# Shaping a minibinder for UPF0102 protein D5S17_23030

A lone tryptophan sits at one end of the site on UPF0102 protein D5S17_23030, from Pseudonocardiaceae, the target of this 70-residue helical minibinder. All structures and binding outcomes here are computed predictions, not measurements.

Target sequence: MTTTATAELGTAGEQLATDHLTGHGMVILARNWRGRNGELDVIATDGDQLIVCEVKTRRAATVALPEDAVDDAKARRIRTLAQEWLDSHGLNACAVRYDIIAIIWPPDGTPQLRHIEEAF

Starting binder: DFADFLKGLSPKERKIFMKEYKENNKYLQRLYEDYSKDESMKEFFELVRELQKEFLEKFKKKLKKLKKKQ

In silico complex, binder last:
């Protein structure tokens, strides 16, 4: 175990992602929102739509593009959780955009961030 | 929109924008907490849109004023 805590890396990555989203005009509504069958990493809005953002943080670059994707099963789970959030907030019709923020955070502490809008 | 506006800012201007925008965002986040309990979330989304537009317009005027002080 060369890293001190995986939870600390994930928390730092989510903070960087939310800072990025707010810097691009979004309001963060929730982090780590728990539904019946899972969790949404970040929920935000730009005033026109709901933005549900999956955050992936890793220590080192790998074969990045395939591993940065959300597979079909996870995409379906995220969409179901997003509908659950909408229902709990009384939103009958609301456009939802699903993004991915991928962060590579090497041990030297210099993170690299990619924001993939409408990723799925 | 925000992304296009941000691309036109110098690094120094971007720092000023982000500091002021973070305070604006905290205010909107507090409004969300109230609106999610007592108000329609559609109205909150509309408010977000209006307040973000107002913030951008005010900041653009501030930049024009700063550039005229050459």
């Amino acid at each position: 175990m060369t890293t001190t805590a995986t939870a600390e890396l994930g928390t730092a990555g989510e903070q960087l992602a939310t800072d990025h989203l707010t810097g691009h005009g979004m309001v963060i509504l929730a982090r780590n929102w728990r539904g019946r069958n899972g969790e949404l990493d970040v929920i935000a809005t730009d005033g026109d739509q709901l933005i549900v953002c999956e955050v992936k943080t890793r220590r080192a670059a790998t074969v990045a593009l395939p591993e940065d994707a959300v597979d079909d099963a996870k995409a379906r789970r995220i969409r179901t959780l997003a509908q659950e959030w909408l229902d709990s907030h009384g939103l009958n019709a609301c456009a939802v955009r699903y993004d991915i923020i991928a962060i590579i955070w090497p041990p030297d502490g210099t993170p690299q961030l990619r924001h993939i809008e409408e990723a799925f | 929109d925000f992304a296009d506006f941000l691309k036109g800012l110098s690094p120094k201007e971007r720092k000023i924008f982000m500091k002021e925008y973070k305070e604006n965002n905290k205010y909107l986040q507090r409004l969300y907490e109230d609106y999610s309990k007592d108000e329609s979330m559609k109205e909150f989304f509309e408010l977000v849109r209006e307040l973000q537009k107002e913030f951008l317009e005010k900041f653009k005027k501030k930049l024009k004023k700063l550039k005229k002080k050459q």

Each design mutates the best binder so far, called the reference. Its mutations carry forward only if it becomes the new reference.

## 1. Y32F/F44Y

Does Y32F/F44Y help or hurt binding? It is predicted to help, and this design becomes the reference.

In the binder's second helix, Tyr32 lies against target Leu29 and hydrogen-bonds to His89. Phe32 gives up that bond and nestles among target Leu29, Trp85 and His89, a patch that plausibly suits a nonpolar ring. Binder Tyr44, in the third helix, keeps its predecessor's contact with Leu29. Neither mutation can be credited alone.

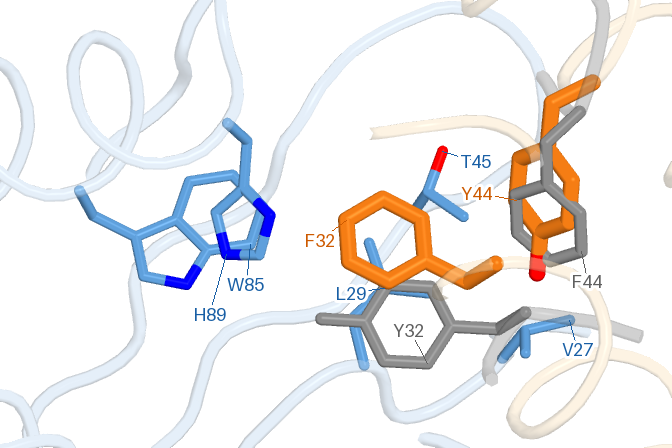
Y32F/F44Y near target Leu29, Trp85 and His89, with old side chains gray, new ones orange and target residues blue. In every panel, a dashed line is a polar contact in that particular model; some don't hold up in repeat predictions, and the text doesn't count them.

## 2. F17Y

Is binding weaker or stronger with F17Y? Stronger, by prediction, making this the reference.

Phe17, in the binder's second helix, has no lasting contact with the target. Tyrosine adds a hydroxyl and a hydrogen bond to the backbone of target Thr22. That bond may explain the gain, although neighboring contacts also shift.

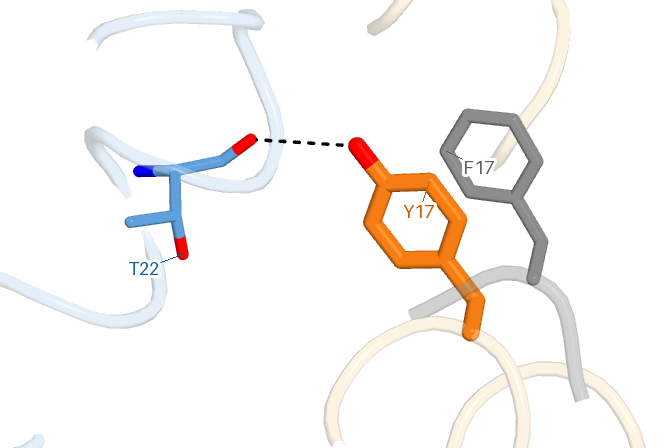
F17Y beside target Thr22.

## 3. Y21F/K37G/D38K

If the reference acquires Y21F/K37G/D38K, which way does binding move? Upward, as modelled, and all three mutations are kept.

Binder Phe21 still rests on target Thr22 and Gly25, without the tyrosine's hydrogen bonds to the Gly25 and Met26 backbone. In the binder's loop, Gly37 now grazes target His89, Gly90 and Leu91, while position 38 stays unengaged. Glycine may ease the turn, but the individual effects cannot be separated.

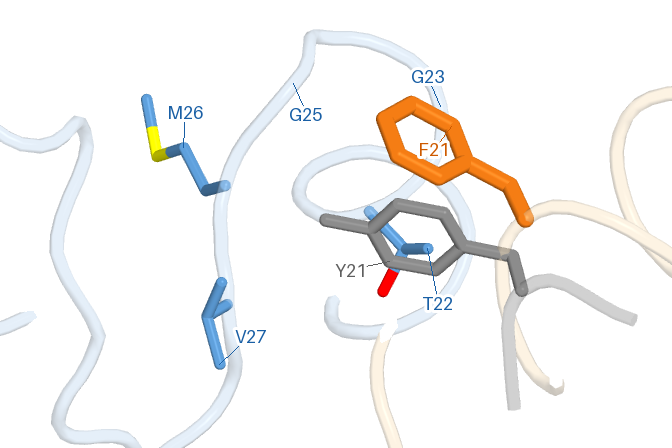
Y21F with target Thr22, Gly25 and Met26.

## 4. E39G/E54K/K69Q

Is the binder improved by E39G/E54K/K69Q? It appears not: predicted binding worsens, and the reference stands.

Glu39, in the binder's loop, only brushes target Leu91, whereas Gly39 forms backbone hydrogen bonds with target Gly90 and Asn92. Binder positions 54 and 69 have no stable contact before or after. The contacts leave the decline unexplained.

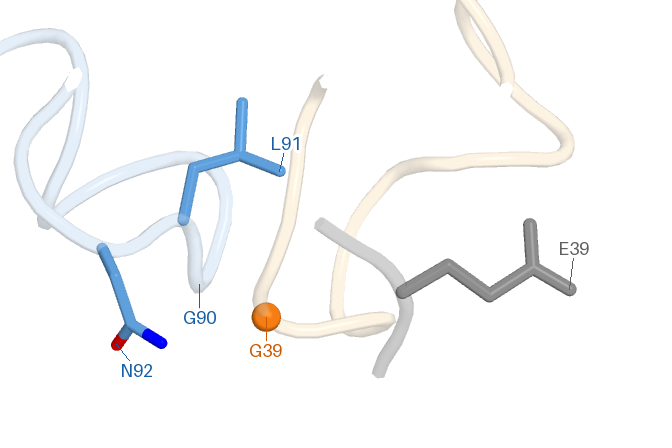
E39G near target Gly90, Leu91 and Asn92, with the old binder laid onto the new pose.

## 5. Y35F

Does Y35F help or hurt? It hurts predicted binding badly.

Both rings at this binder loop position merely skim target Leu91, so the interface offers no explanation. Since only a hydroxyl is removed, that group perhaps supports the binder's own shape.

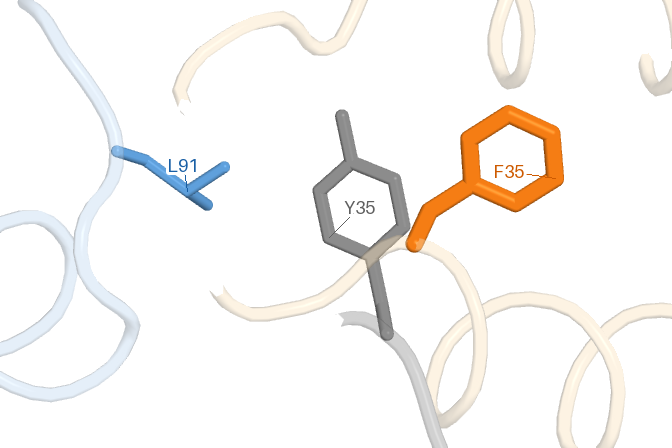
Y35F beside target Leu91.

## 6. M18K

Does M18K make binding weaker or stronger? Much weaker, according to the prediction.

Met18, in the binder's second helix, stretches across target Asp19, Thr22 and Gly23. Lysine hardly reaches Gly23, and binder Lys22 loses its salt bridge to Asp19. This shallow face of the target helix seems to suit methionine's flexible, uncharged chain better than a charged tip that prefers water.

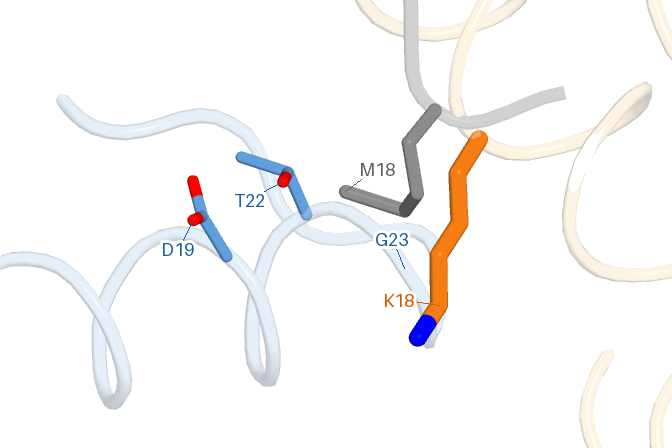
M18K with target Asp19, Thr22 and Gly23.

## 7. F21Y/F32L

Where would binding go if the reference took on F21Y/F32L? Sharply downward, as computed.

Binder Tyr21 regains hydrogen bonds to the backbone of target Gly25 and Met26. Binder Leu32 still meets target Leu29, Trp85 and His89 but loses Leu91. Leucine may fill that patch less well than a flat ring, though either mutation could be responsible.

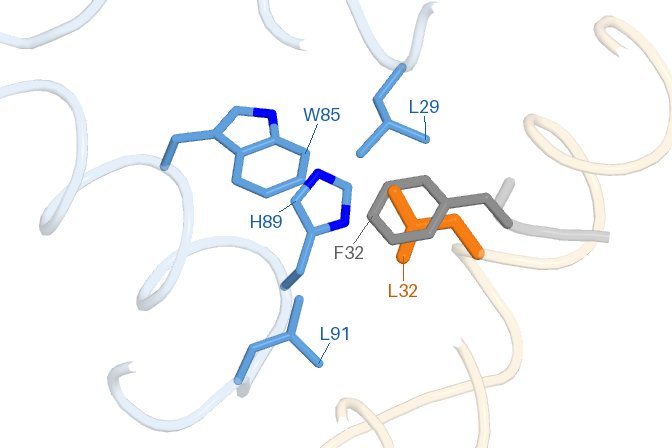
F32L among target Leu29, Trp85, His89 and Leu91.

## 8. A3G/M18K/K67R

Does A3G/M18K/K67R improve the binder? Apparently not, as modelled binding falls steeply.

This time binder Lys18 forms a salt bridge with target Asp19, but Lys22 loses its own, and methionine's broad contact is gone. Binder position 3 still just grazes target His24, and position 67 remains uninvolved. The result fits the cost of M18K alone.

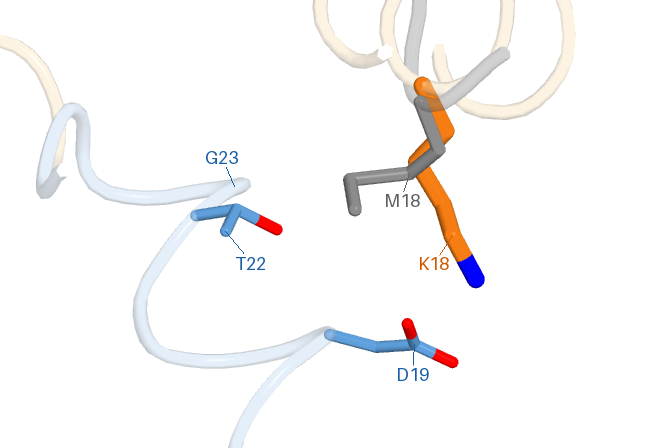
M18K near target Asp19, Thr22 and Gly23.

## 9. F5L/Q29L/Y35F

Is F5L/Q29L/Y35F a help or a hindrance? A major hindrance to predicted binding.

Gln29, in the binder's second helix, hydrogen-bonds to the backbone of target Ile28. A leucine side chain cannot, and leans on target Leu29 instead. Binder position 5 holds no regular contact either way, and Phe35 slips off target Leu91. Y35F is costly by itself, so the others' share is unclear.

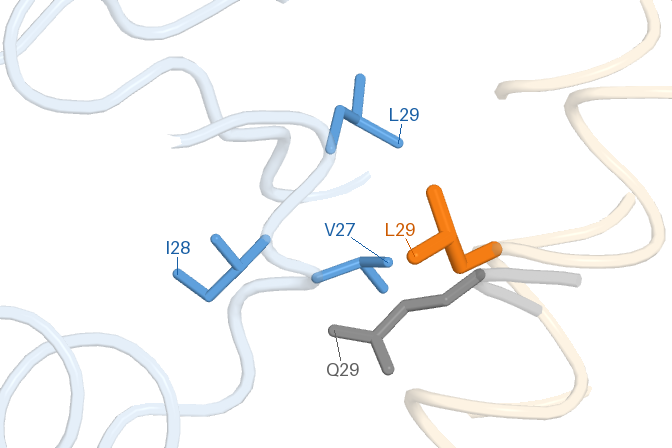
Q29L alongside target Val27, Ile28 and Leu29.

## 10. F32W/M41F/F45M

Weaker or stronger with F32W/M41F/F45M? Binding is expected to be far weaker.

Binder Trp32 adds a hydrogen bond to the backbone of target Leu29 but loses Leu91, and binder Tyr44 leaves Leu29. In the third helix, Phe41 still meets target Leu91, and Met45 keeps target Thr45, Gly47, Asp48 and Gln49. With such similar partners, altered shape may be the trouble.

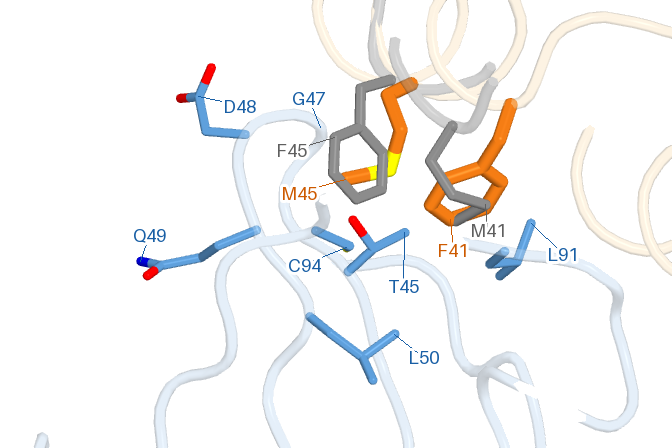
F45M and M41F near target Thr45, Gly47, Asp48, Gln49 and Leu91.

## 11. A3L/K22L

Suppose the reference gains A3L/K22L: which way does binding go? A long way down, by prediction.

Leu3 makes fuller contact between the binder's first helix and target His24. Binder Leu22 settles on target Thr22, giving up lysine's salt bridge with Asp19, and binder Tyr17 leaves target Gly23. The added nonpolar contact may not repay these losses.

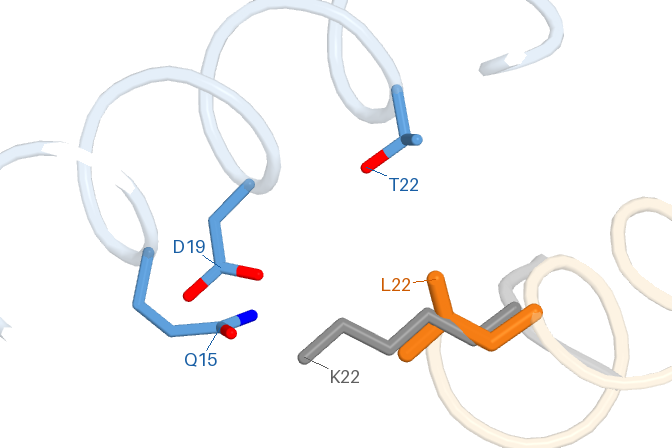
K22L with target Gln15, Asp19 and Thr22.

## 12. M18L/F21Y/N25F

Is the binder better for M18L/F21Y/N25F? It seems not, since computed binding is far worse.

All three lie in the binder's second helix. Leu18 only skims the surface that methionine covers. Phe25 trades asparagine's hydrogen bond to the target Met26 backbone for contact with Val27, while Tyr21 bonds to that backbone instead. Looser contact at position 18 echoes M18K, but is not isolated here.

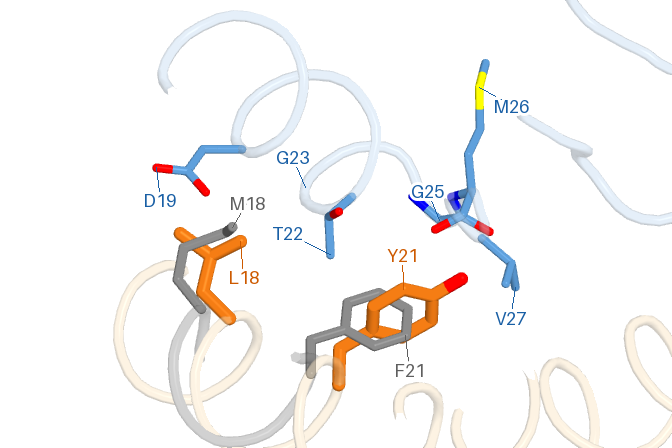
F21Y and M18L near target Asp19, Thr22, Gly23, Gly25 and Met26.

## 13. M18K/Q52L

Does M18K/Q52L help or hurt binding? It is predicted to hurt greatly.

Binder Lys18 finds no lasting partner. In the third helix, Gln52 hydrogen-bonds to the backbone of target Gly25, whereas leucine only brushes Gly25 and Asp46. That loss may contribute, though M18K alone could account for the outcome.

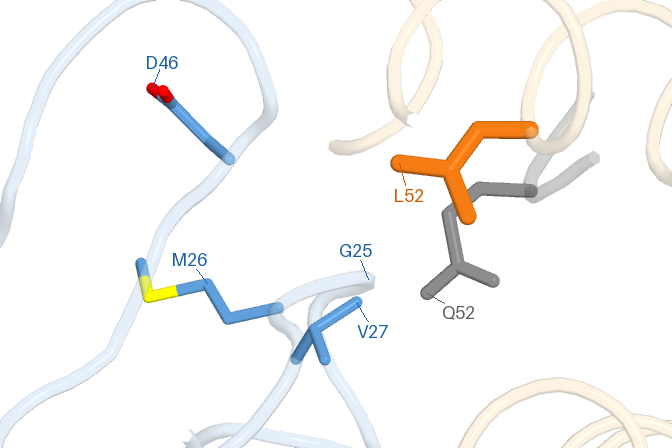
Q52L beside target Gly25 and Asp46.

## 14. L6I/F45Q/Q52A

Is binding stronger or weaker after L6I/F45Q/Q52A? Far weaker in the prediction, which cannot place the binder reliably.

The new contacts are therefore unknown. In the reference, binder Leu6 covers target Gly23 and His24, Phe45 lies over the target's Gly47 loop, and Gln52 bonds to target Gly25. Disturbing all three, including swapping a broad ring for a polar amide, may remove too much support.

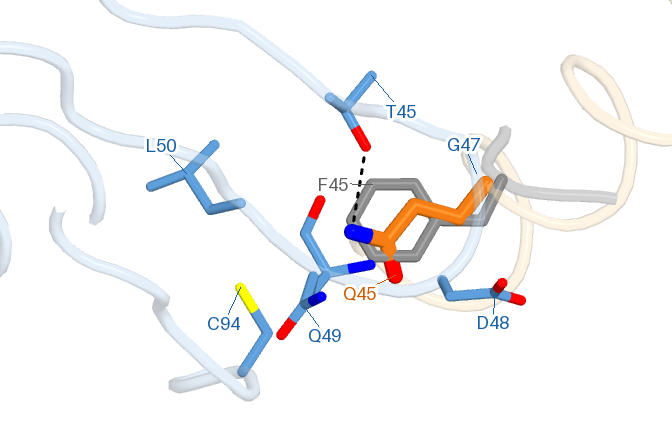
F45Q with target Thr45, Gly47, Asp48 and Gln49.

## 15. N25S/R49P

In which direction would N25S/R49P move binding? Steeply downward, as modelled.

Binder Ser25, shorter than asparagine, loses the hydrogen bond to the target Met26 backbone. Binder Pro49 still touches target Gly47 but lacks arginine's backbone bond there and its salt bridge with Asp48. Proline may also distort the third helix.

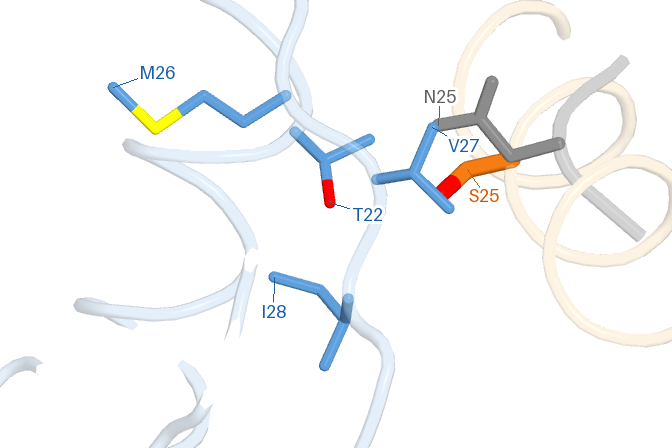
N25S near target Thr22, Met26, Val27 and Ile28.

## 16. L28M

Is L28M an improvement? It appears not: predicted binding drops a long way.

Both side chains rest on target Val27 from the binder's second helix, so the direct contact does not explain it. Binder Met18 loses target Thr22 and binder Val48 loses target Thr45, suggesting that branched leucine helps seat the helices.

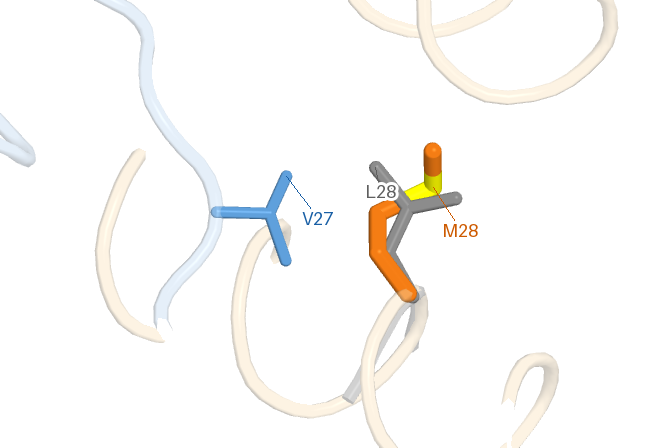
L28M beside target Val27.

## 17. F32L/R49K/Q52E

Does F32L/R49K/Q52E aid or harm binding? The predicted harm is large.

Binder Leu32 keeps target Trp85 and His89 but loses Leu29 and Leu91. Binder Lys49 preserves the salt bridge with target Asp48 without the backbone bond to Gly47. Binder Glu52, lacking glutamine's hydrogen-bond donor, loses the bond to target Gly25. Any of these conservative swaps may contribute.

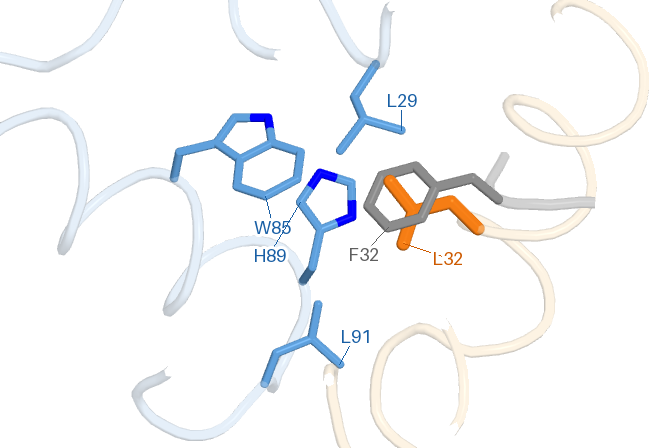
F32L with target Leu29, Trp85, His89 and Leu91.

## 18. L6V

Weaker or stronger with L6V? Computed binding is much weaker.

Leu6 reaches from the binder's first helix to target Gly23 and His24. Valine scarcely meets Gly23, probably because it is a carbon shorter, and it is also less suited to helices.

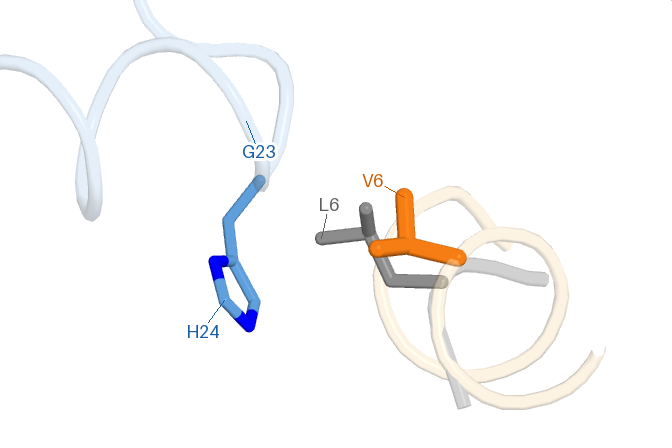
L6V near target Gly23 and His24.

## What does this target want from a binder?

The best is design 3, carrying F17Y/Y21F/Y32F/K37G/D38K/F44Y. It is predicted to bind far better than the start, with a confidently modelled interface.

Final binder: DFADFLKGLSPKERKIYMKEFKENNKYLQRLFEDYSGKESMKEYFELVRELQKEFLEKFKKKLKKLKKKQ

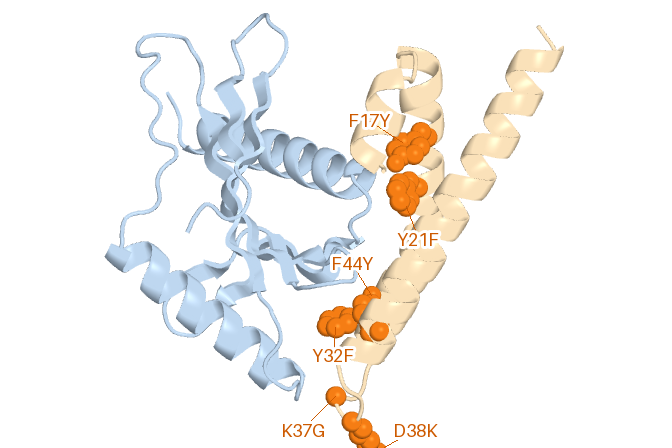
The final complex, with the target pale blue, the binder pale orange and side chains that differ from the start as orange spheres.

The predictions favor closely fitted nonpolar side chains on the binder: Leu6 and Met18 on the target helix around Gly23, Leu28 on target Val27, Phe32 beside target Trp85, and Phe21 and Phe45 over target Gly25 and Gly47. Single mutations support the first three, while the phenylalanines are judged only in combinations.

They also favor hydrogen-bond donors facing exposed target backbone. The clearest is binder Tyr17, which bonds to target Gly23 in the final complex. Binder Asn25, Gln29, Arg49 and Gln52 play similar roles on less direct evidence, and Lys22 and Arg49 pair with target Asp19 and Asp48. Binder Tyr35 is preferred to phenylalanine despite its slight contact.

The predictions argue against lysine at binder position 18, valine at 6 and methionine at 28, and against assuming that a similar side chain or an extra hydrogen bond will preserve the fit.